# Shaping a minibinder against a bacterial cytochrome c domain

The target is a bacterial protein containing a cytochrome c domain. Its binding site combines short helices with loops that present hydrophobic side chains, basic residues and exposed backbone.

Target sequence: MKRISHVMLTSLIAVGVTLPVWAQGKGDPKLGKELHVKHCQRCHGEQGKGDGPAMKAVKTVKIGDWTNREEMAKYSDQDLYKITAEGGAALGKSKLMPAYKDKLKEKEIWDLVAFIRSLAKK

Starting binder, a helical minibinder of 87 residues: MSEERRRRLREKFRERLREVEASREGEYVRRFLEENPEEPGPAGIEAVIMAVMMNLPGPANTEEDRDLVEVMLENYEEIARVAERLA

The predicted pose of the binder on its target:
Amino acid sequence: MKRISHVMLTSLIAVGVTLPVWAQGKGDPKLGKELHVKHCQRCHGEQGKGDGPAMKAVKTVKIGDWTNREEMAKYSDQDLYKITAEGGAALGKSKLMPAYKDKLKEKEIWDLVAFIRSLAKK
Amino acid sequence: MSEERRRRLREKFRERLREVEASREGEYVRRFLEENPEEPGPAGIEAVIMAVMMNLPGPANTEEDRDLVEVMLENYEEIARVAERLA
Repeated sequence: MKRISHVMLTSLIAVGVTLPVWAQGKGDPKLGKELHVKHCQRCHGEQGKGDGPAMKAVKTVKIGDWTNREEMAKYSDQDLYKITAEGGAALGKSKLMPAYKDKLKEKEIWDLVAFIRSLAKK
Repeated sequence: MSEERRRRLREKFRERLREVEASREGEYVRRFLEENPEEPGPAGIEAVIMAVMMNLPGPANTEEDRDLVEVMLENYEEIARVAERLA
């Protein structure tokens, strides 16, 4: 009557540890680099310095340098995700930065965040 | 840049510009212009430029993209007319 199987309790504990790989603190920066080449590089530059070819024609904004550790320390990983998913206006930045939530999966946006973080210099 | 490369890139630019005006990329530009009603301003023209550049097929190629941007700037008035039509 009170002897409910302890197997049920141990099973519930085990299930509670299954986080997606990207939620465990990292996207994959190699996959993020591939997405960067396809979607970001023309503006943000091959090395993420904000010097992509399109920026010669886009003069009303200046975009940041992802290799600058001091500048990038101002943003959490969640901030970087939010601006990528929702566009530049989401963090009070340029509205010219498009939202990617309808073009990229959540995992892919975390892969981009991991790539961006990998560019910072010591 | 050679004259043949310039002609090819001009044709590519004009094709993408027509696609921007006809597509969901045009919706991005229209939404931007609704939020910034001084039209067409430099920012509206730049939204059209962004729409052209952000969905180019294939992997980025920095030298080709620089040449394409040069061609786009040579034809700035065509971009401005699209920005006006999308406004």

Initially, binder helix 2 lies against target Lys95, Leu96 and Pro98, helix 3 reaches the target loop around Thr60, and the following binder loop and helix 4 flank target Arg42.

All structures and changes in binding described here are computed, and none is confirmed by experiment. Each step mutates the template, meaning the best binder so far, and is judged against it.

## Step 1

The binder receives Asn36→Asp/Glu46→Leu, and the predicted result is impaired binding. Binder Glu46 hydrogen-bonds to target Thr60 and to the backbone of target Lys59 and Thr60. Leucine's side chain cannot form these bonds and retains only packing against target Val58, which may explain the loss. Position 36 stays peripheral.

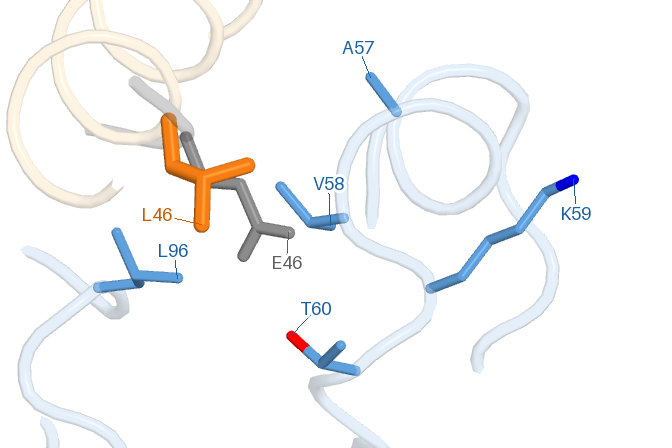
Glu46→Leu near target Val58, Lys59 and Thr60, with the old side chain gray, the new one orange and target residues blue. Throughout, dashed lines are the polar contacts of just the one model drawn; only those that persist from model to model count as bonds in the text.

## Step 2

With Tyr28→Leu/Ala60→Asn/Thr62→Arg, the binder is predicted to hold the target less firmly. Leu28 loses tyrosine's hydrogen bond to the backbone of target Leu96. Asn60 still bonds to target Val37, but no longer backbone to backbone, and leaves target Gln41 and Arg42. Arg62 turns a hydrogen bond with the target's Glu46 into a salt bridge, apparently without compensating.

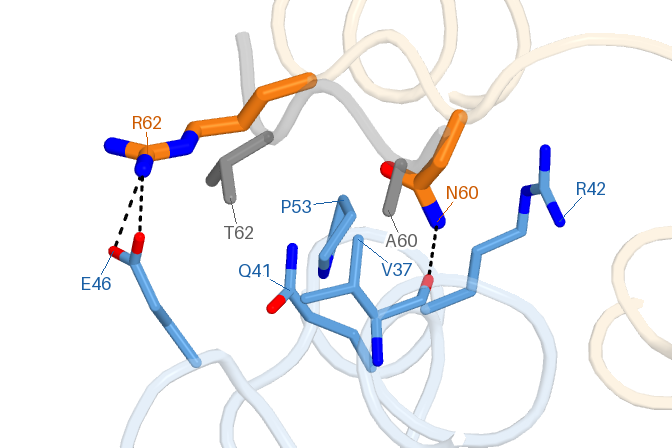
Ala60→Asn/Thr62→Arg beside target Val37, Gln41, Arg42 and Glu46.

## Step 3

For Tyr28→Trp/Phe32→Gln/Asn55→Ile, predicted binding stays about level with the template, which is retained. Trp28 covers target Leu96 and Pro98, while Gln32 gives up phenylalanine's packing. Ile55 loses a hydrogen bond to target Lys103, which pairs with binder Glu25 instead. These gains and losses may cancel.

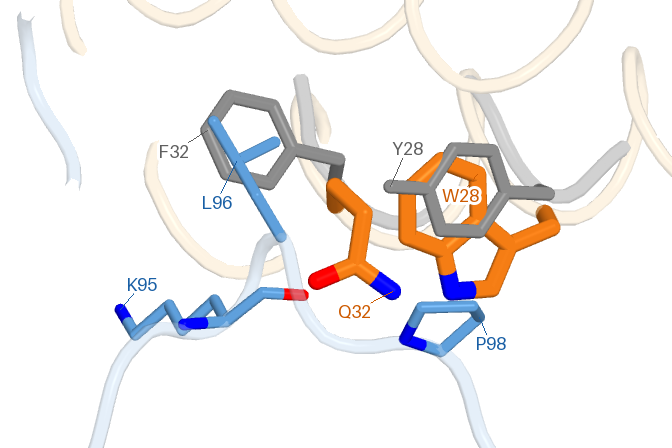
Tyr28→Trp/Phe32→Gln beside target Lys95, Leu96 and Pro98.

## Step 4

Following Arg31→Ala/Asn55→Ile, the design is predicted to bind more strongly and becomes the template. Ala31 rests against target Lys95, whereas arginine had no stable contact, so removing a positive charge near that lysine may help. Ile55 again lets go of target Lys103, while binder Arg24 approaches it and bonds to the backbone of target Ala99. Neither mutation is tested alone.

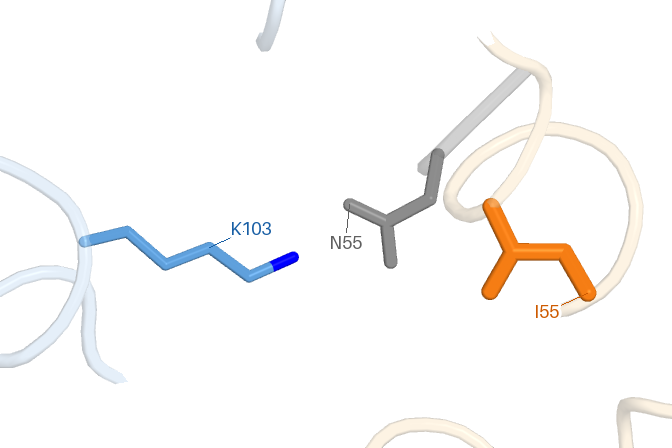
Asn55→Ile with target Lys103.

## Step 5

The next mutations are Ala51→Met/Met53→Leu, and predicted affinity worsens. Met51 adds packing against target Leu96, and Leu53 keeps methionine's partners, target Arg42 and Ala54. Binder Arg24 loses its new contacts, but the mutated positions themselves offer no clear explanation.

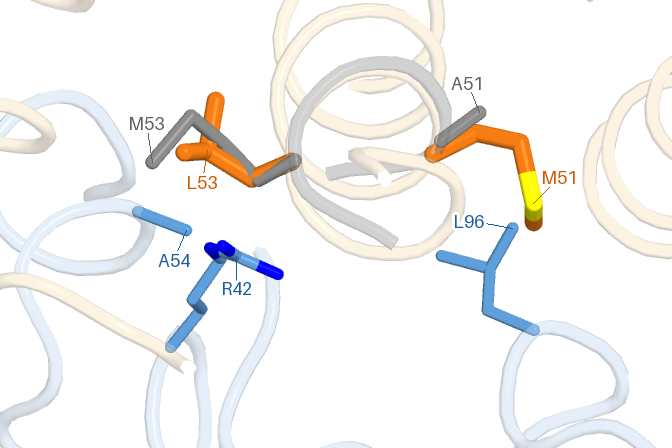
Ala51→Met/Met53→Leu with target Arg42, Ala54 and Leu96.

## Step 6

Changing the template by Met53→Leu/Met54→Ile impairs modelled binding. Leu53 still meets target Arg42 and Ala54, and Ile54 still meets target Pro98. Elsewhere, binder Glu46 loses a bond to the backbone of target Val61, and binder Met50 leaves target Met55. The branched replacements may seat helix 3 differently.

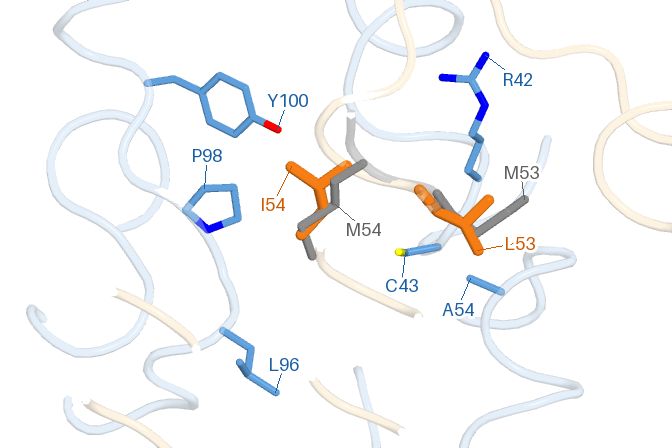
Met53→Leu/Met54→Ile among target Arg42, Ala54 and Pro98.

## Step 7

With Leu56→Gln/Val69→Trp, the predicted hold on the target is far weaker. In the template, Leu56 lies against target Arg42 and bonds to it through the backbone, while Val69 grazes target Pro53, Ala54 and Ala57. The mutant cannot be placed reliably, so lost hydrophobic packing and crowding by tryptophan remain conjectures.

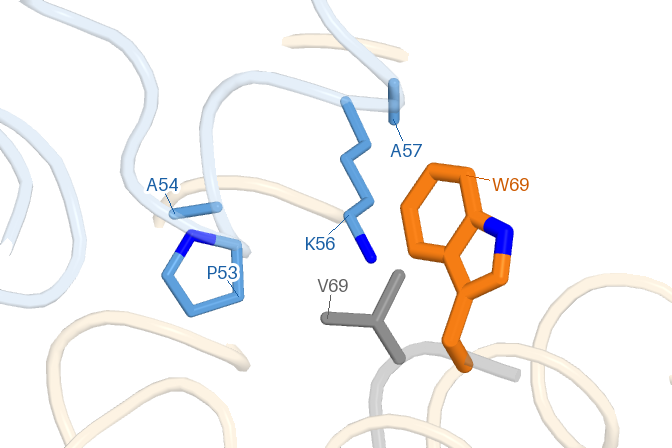
Val69→Trp near target Pro53, Ala54 and Ala57.

## Step 8

For Ala31→Phe/Glu35→Leu/Ala60→Asn, computed binding deteriorates sharply. Positions 31 and 35 both stay against target Lys95. Asn60 hydrogen-bonds to target Val37 and Arg42, yet sacrifices alanine's backbone pairing with that valine and some of its packing. As in step 2, polar side-chain contacts seem a poor substitute.

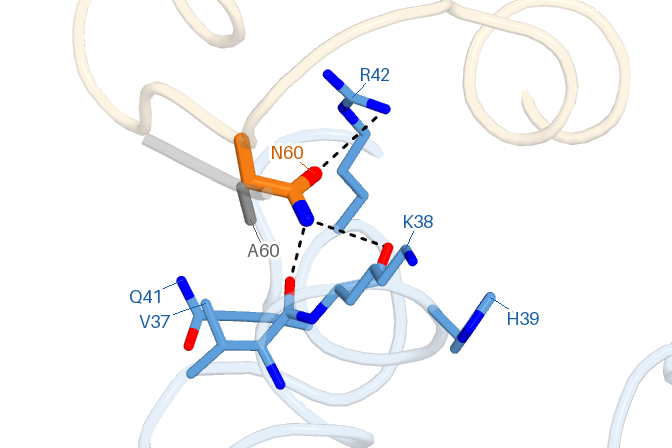
Ala60→Asn beside target Val37, Gln41 and Arg42.

## Step 9

Following Tyr28→Leu/Ala51→Met/Met54→Ile, the design is expected to bind more strongly, and all three mutations enter the template. Leu28 and Ile54 preserve contact with target Pro98, while Met51 reaches target Leu96, as alanine did not. Fuller coverage of this hydrophobic patch plausibly helps. Each mutation appeared earlier in a losing combination, so a group's result need not apply to its members.

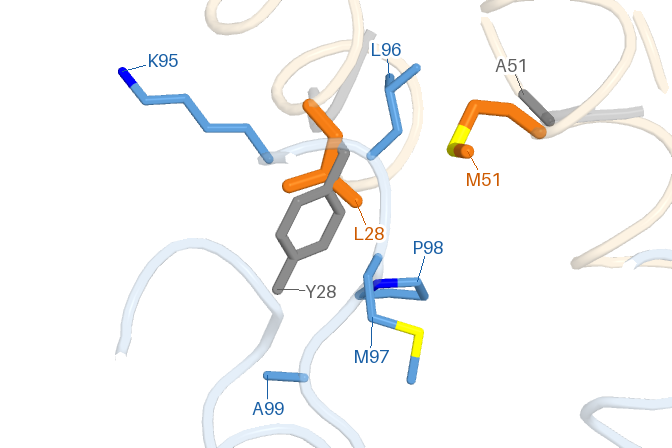
Tyr28→Leu/Ala51→Met beside target Leu96 and Pro98.

## Step 10

The next mutations are Leu28→Glu/Phe32→Met/Pro59→Gly, and predicted affinity falls steeply. Glu28 only brushes target Pro98, and Met32 loses phenylalanine's contacts with target Val61 and Leu96. The backbone bond at position 59 shifts from target Arg42 to target Gln41. Poorer nonpolar packing and a more flexible loop could both contribute.

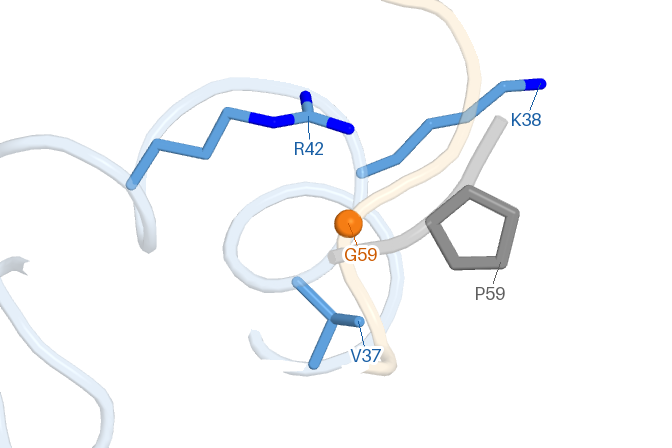
Pro59→Gly near target Val37, Lys38 and Arg42.

## Step 11

Introducing Ala31→Glu/Ile54→Trp/Val69→Ile greatly impairs predicted binding. Trp54 keeps target Pro98, reaches target Tyr100 and Lys103, and bonds to the backbone of target His39. Ile69 settles against target Pro53 and Ala54, while Glu31 remains marginal. Binder Glu25 loses its salt bridge to target Lys103, but the contacts do not readily explain so large a decline.

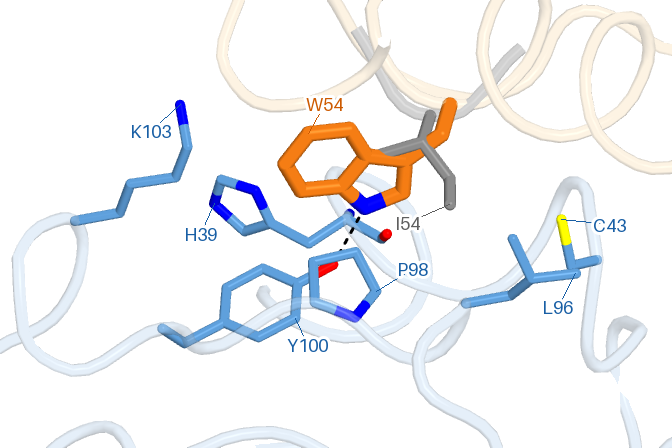
Ile54→Trp among target His39, Pro98, Tyr100 and Lys103.

## Step 12

With Leu28→Phe/Leu56→Ala/Ala60→Pro, the modelled binder holds on much less firmly. Phe28 keeps target Pro98, and Ala56 keeps target Arg42, though with a smaller side chain. Proline has no amide hydrogen to donate, which probably explains why position 60 loses its backbone bond to target Val37.

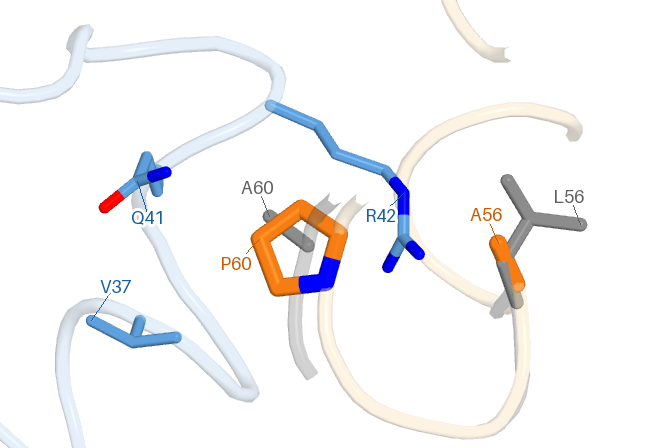
Leu56→Ala/Ala60→Pro beside target Val37, Gln41 and Arg42.

## Step 13

For Glu46→Gly/Met51→Tyr/Ala60→Pro, predicted binding drops far below the template's. Glycine removes the hydrogen bonds to target Lys59, Thr60 and Val61, and proline again breaks the pairing with target Val37. Tyr51 maintains contact with target Leu96. Losing two polar anchors together is the likely cost.

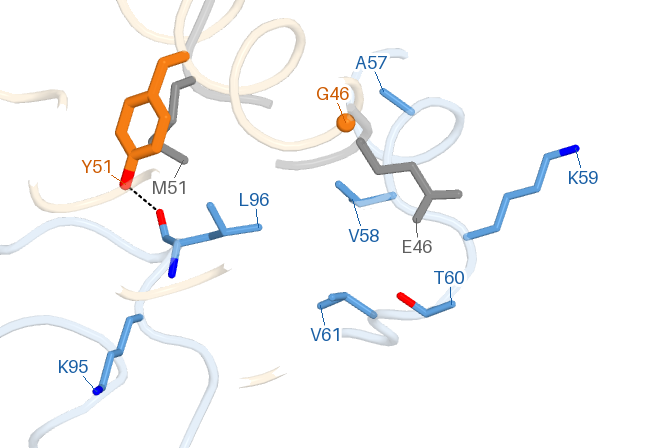
Glu46→Gly/Met51→Tyr with target Lys59, Thr60, Val61 and Leu96.

## Step 14

Following Met53→Leu/Asn61→Asp, the design is predicted to bind more weakly. Leu53 retains target Arg42 and Ala54, and position 61 has no lasting contact in either form. Leu53 is common to this loss and those of steps 5 and 6, suggesting that flexible methionine fits better, although the contacts do not show why.

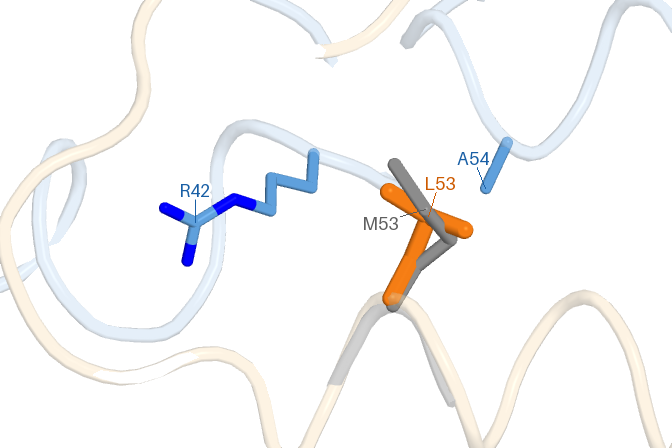
Met53→Leu with target Arg42 and Ala54.

## Step 15

Next comes Glu25→Gln/Ala60→Pro, and computed affinity worsens. Neutral Gln25 forfeits the salt bridge to target Lys103. Pro60 again lacks the bond to target Val37, and binder Gly58 loses its backbone bond to target Arg42. Either mutation could be responsible.

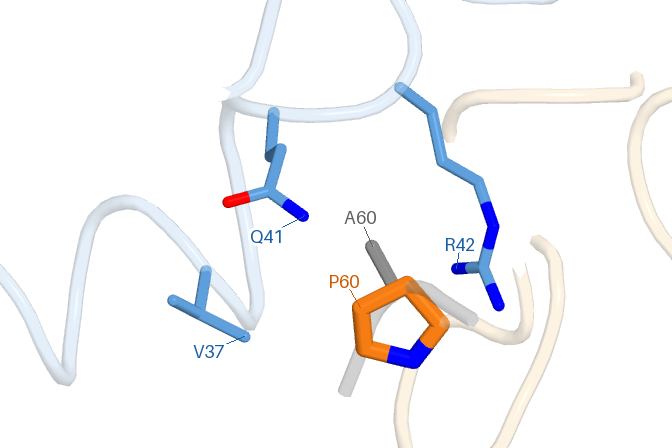
Ala60→Pro beside target Val37, Gln41 and Arg42.

## Step 16

The binder receives Ala43→Leu/Glu46→Tyr, and the predicted impairment is large. Leu43 stays at the margin of the interface. Tyr46 lies against target Met55, Val58 and Val61 but makes none of glutamate's hydrogen bonds. This target loop appears to prefer a carboxylate to added bulk.

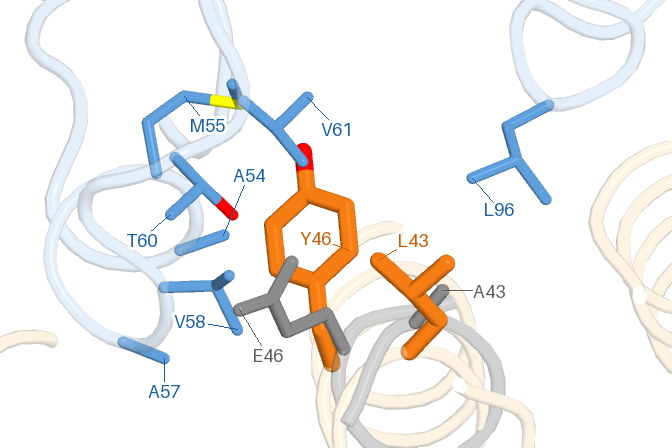
Ala43→Leu/Glu46→Tyr near target Met55, Val58, Thr60 and Val61.

## Step 17

With Val29→Glu/Phe32→Tyr, the expected grip on the target loosens. Glu29 loses a faint contact with target Leu96. Tyr32 preserves the ring's packing and adds hydrogen bonding to target Thr60, but binder Glu46 loses its bond to target Val61, and binder Leu28 leaves target Pro98. The new hydroxyl may disturb neighbouring interactions.

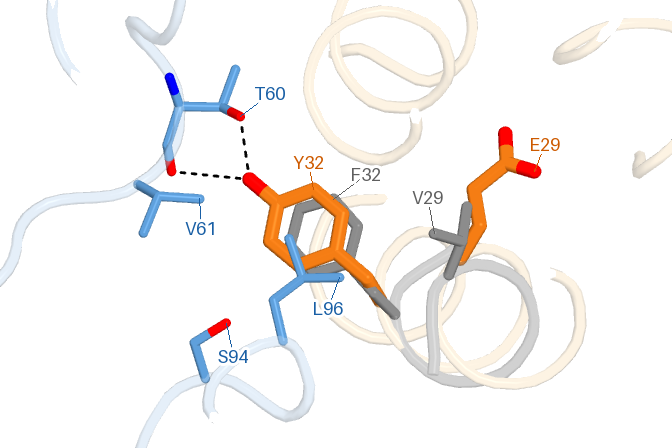
Val29→Glu/Phe32→Tyr near target Thr60, Val61 and Leu96.

## Step 18

For Leu28→Asp/Phe32→Trp/Ala60→Asp, modelled binding deteriorates greatly. Trp32 retains target Val61 and Leu96, but Asp28 only skims target Pro98, and Asp60 disengages from target Val37, Gln41 and Arg42. Both carboxylates replace nonpolar side chains at sites where shedding their water would probably be costly.

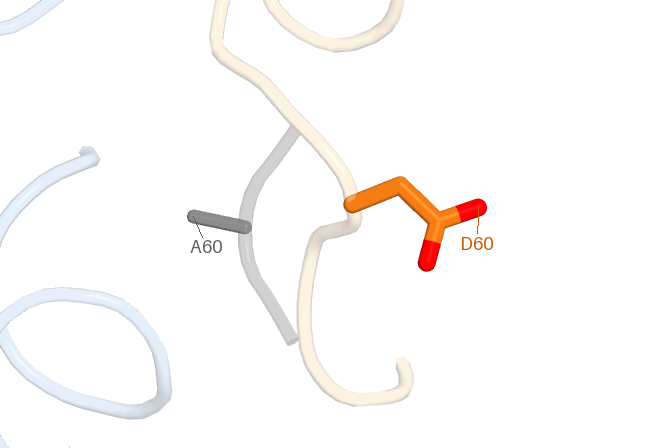
Ala60→Asp, with the old binder overlaid on the new pose and no target residue close enough to draw.

## What the target asks of a binder

The best design is the template from step 9, which carries Tyr28→Leu/Arg31→Ala/Ala51→Met/Met54→Ile/Asn55→Ile. It is predicted to bind better than the starting binder, and its interface is modelled with confidence.

Final sequence: MSEERRRRLREKFRERLREVEASREGELVRAFLEENPEEPGPAGIEAVIMMVMIILPGPANTEEDRDLVEVMLENYEEIARVAERLA

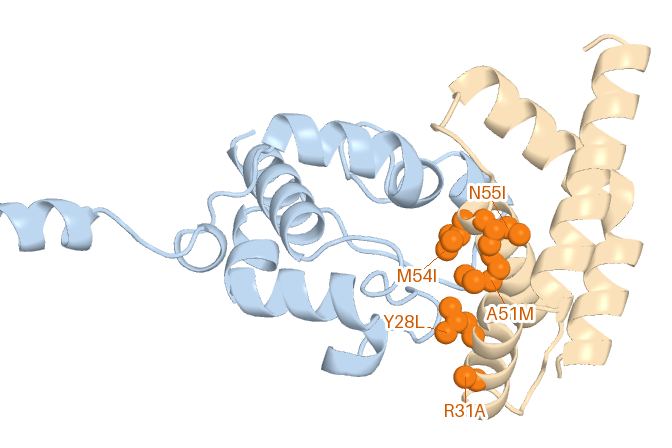
The final complex, with the target pale blue, the binder pale orange and side chains that differ from the start as orange spheres.

The predictions favor two polar anchors. Binder Glu46 bonds to the backbone of target Lys59, Thr60 and Val61, while the small binder Ala60 pairs its backbone with target Val37. Nearby, target Arg42 is held by the binder's loop backbone, packing from Met53 and Leu56, and a salt bridge from Asp65.

They also favor hydrophobic coverage: binder Leu28 and Ile54 on target Pro98, binder Phe32 and Met51 on target Leu96, and binder Met50 on target Met55, Val58 and Val61. Binder Glu25 and Glu35 complement target Lys103 and Lys95, respectively.

Because mutations are tested in groups, individual penalties are inferred. Within that limit, the predictions argue against replacing binder Glu46 or Ala60, placing an acid at position 28 or leucine at 53, and introducing tryptophan at 54 or 69.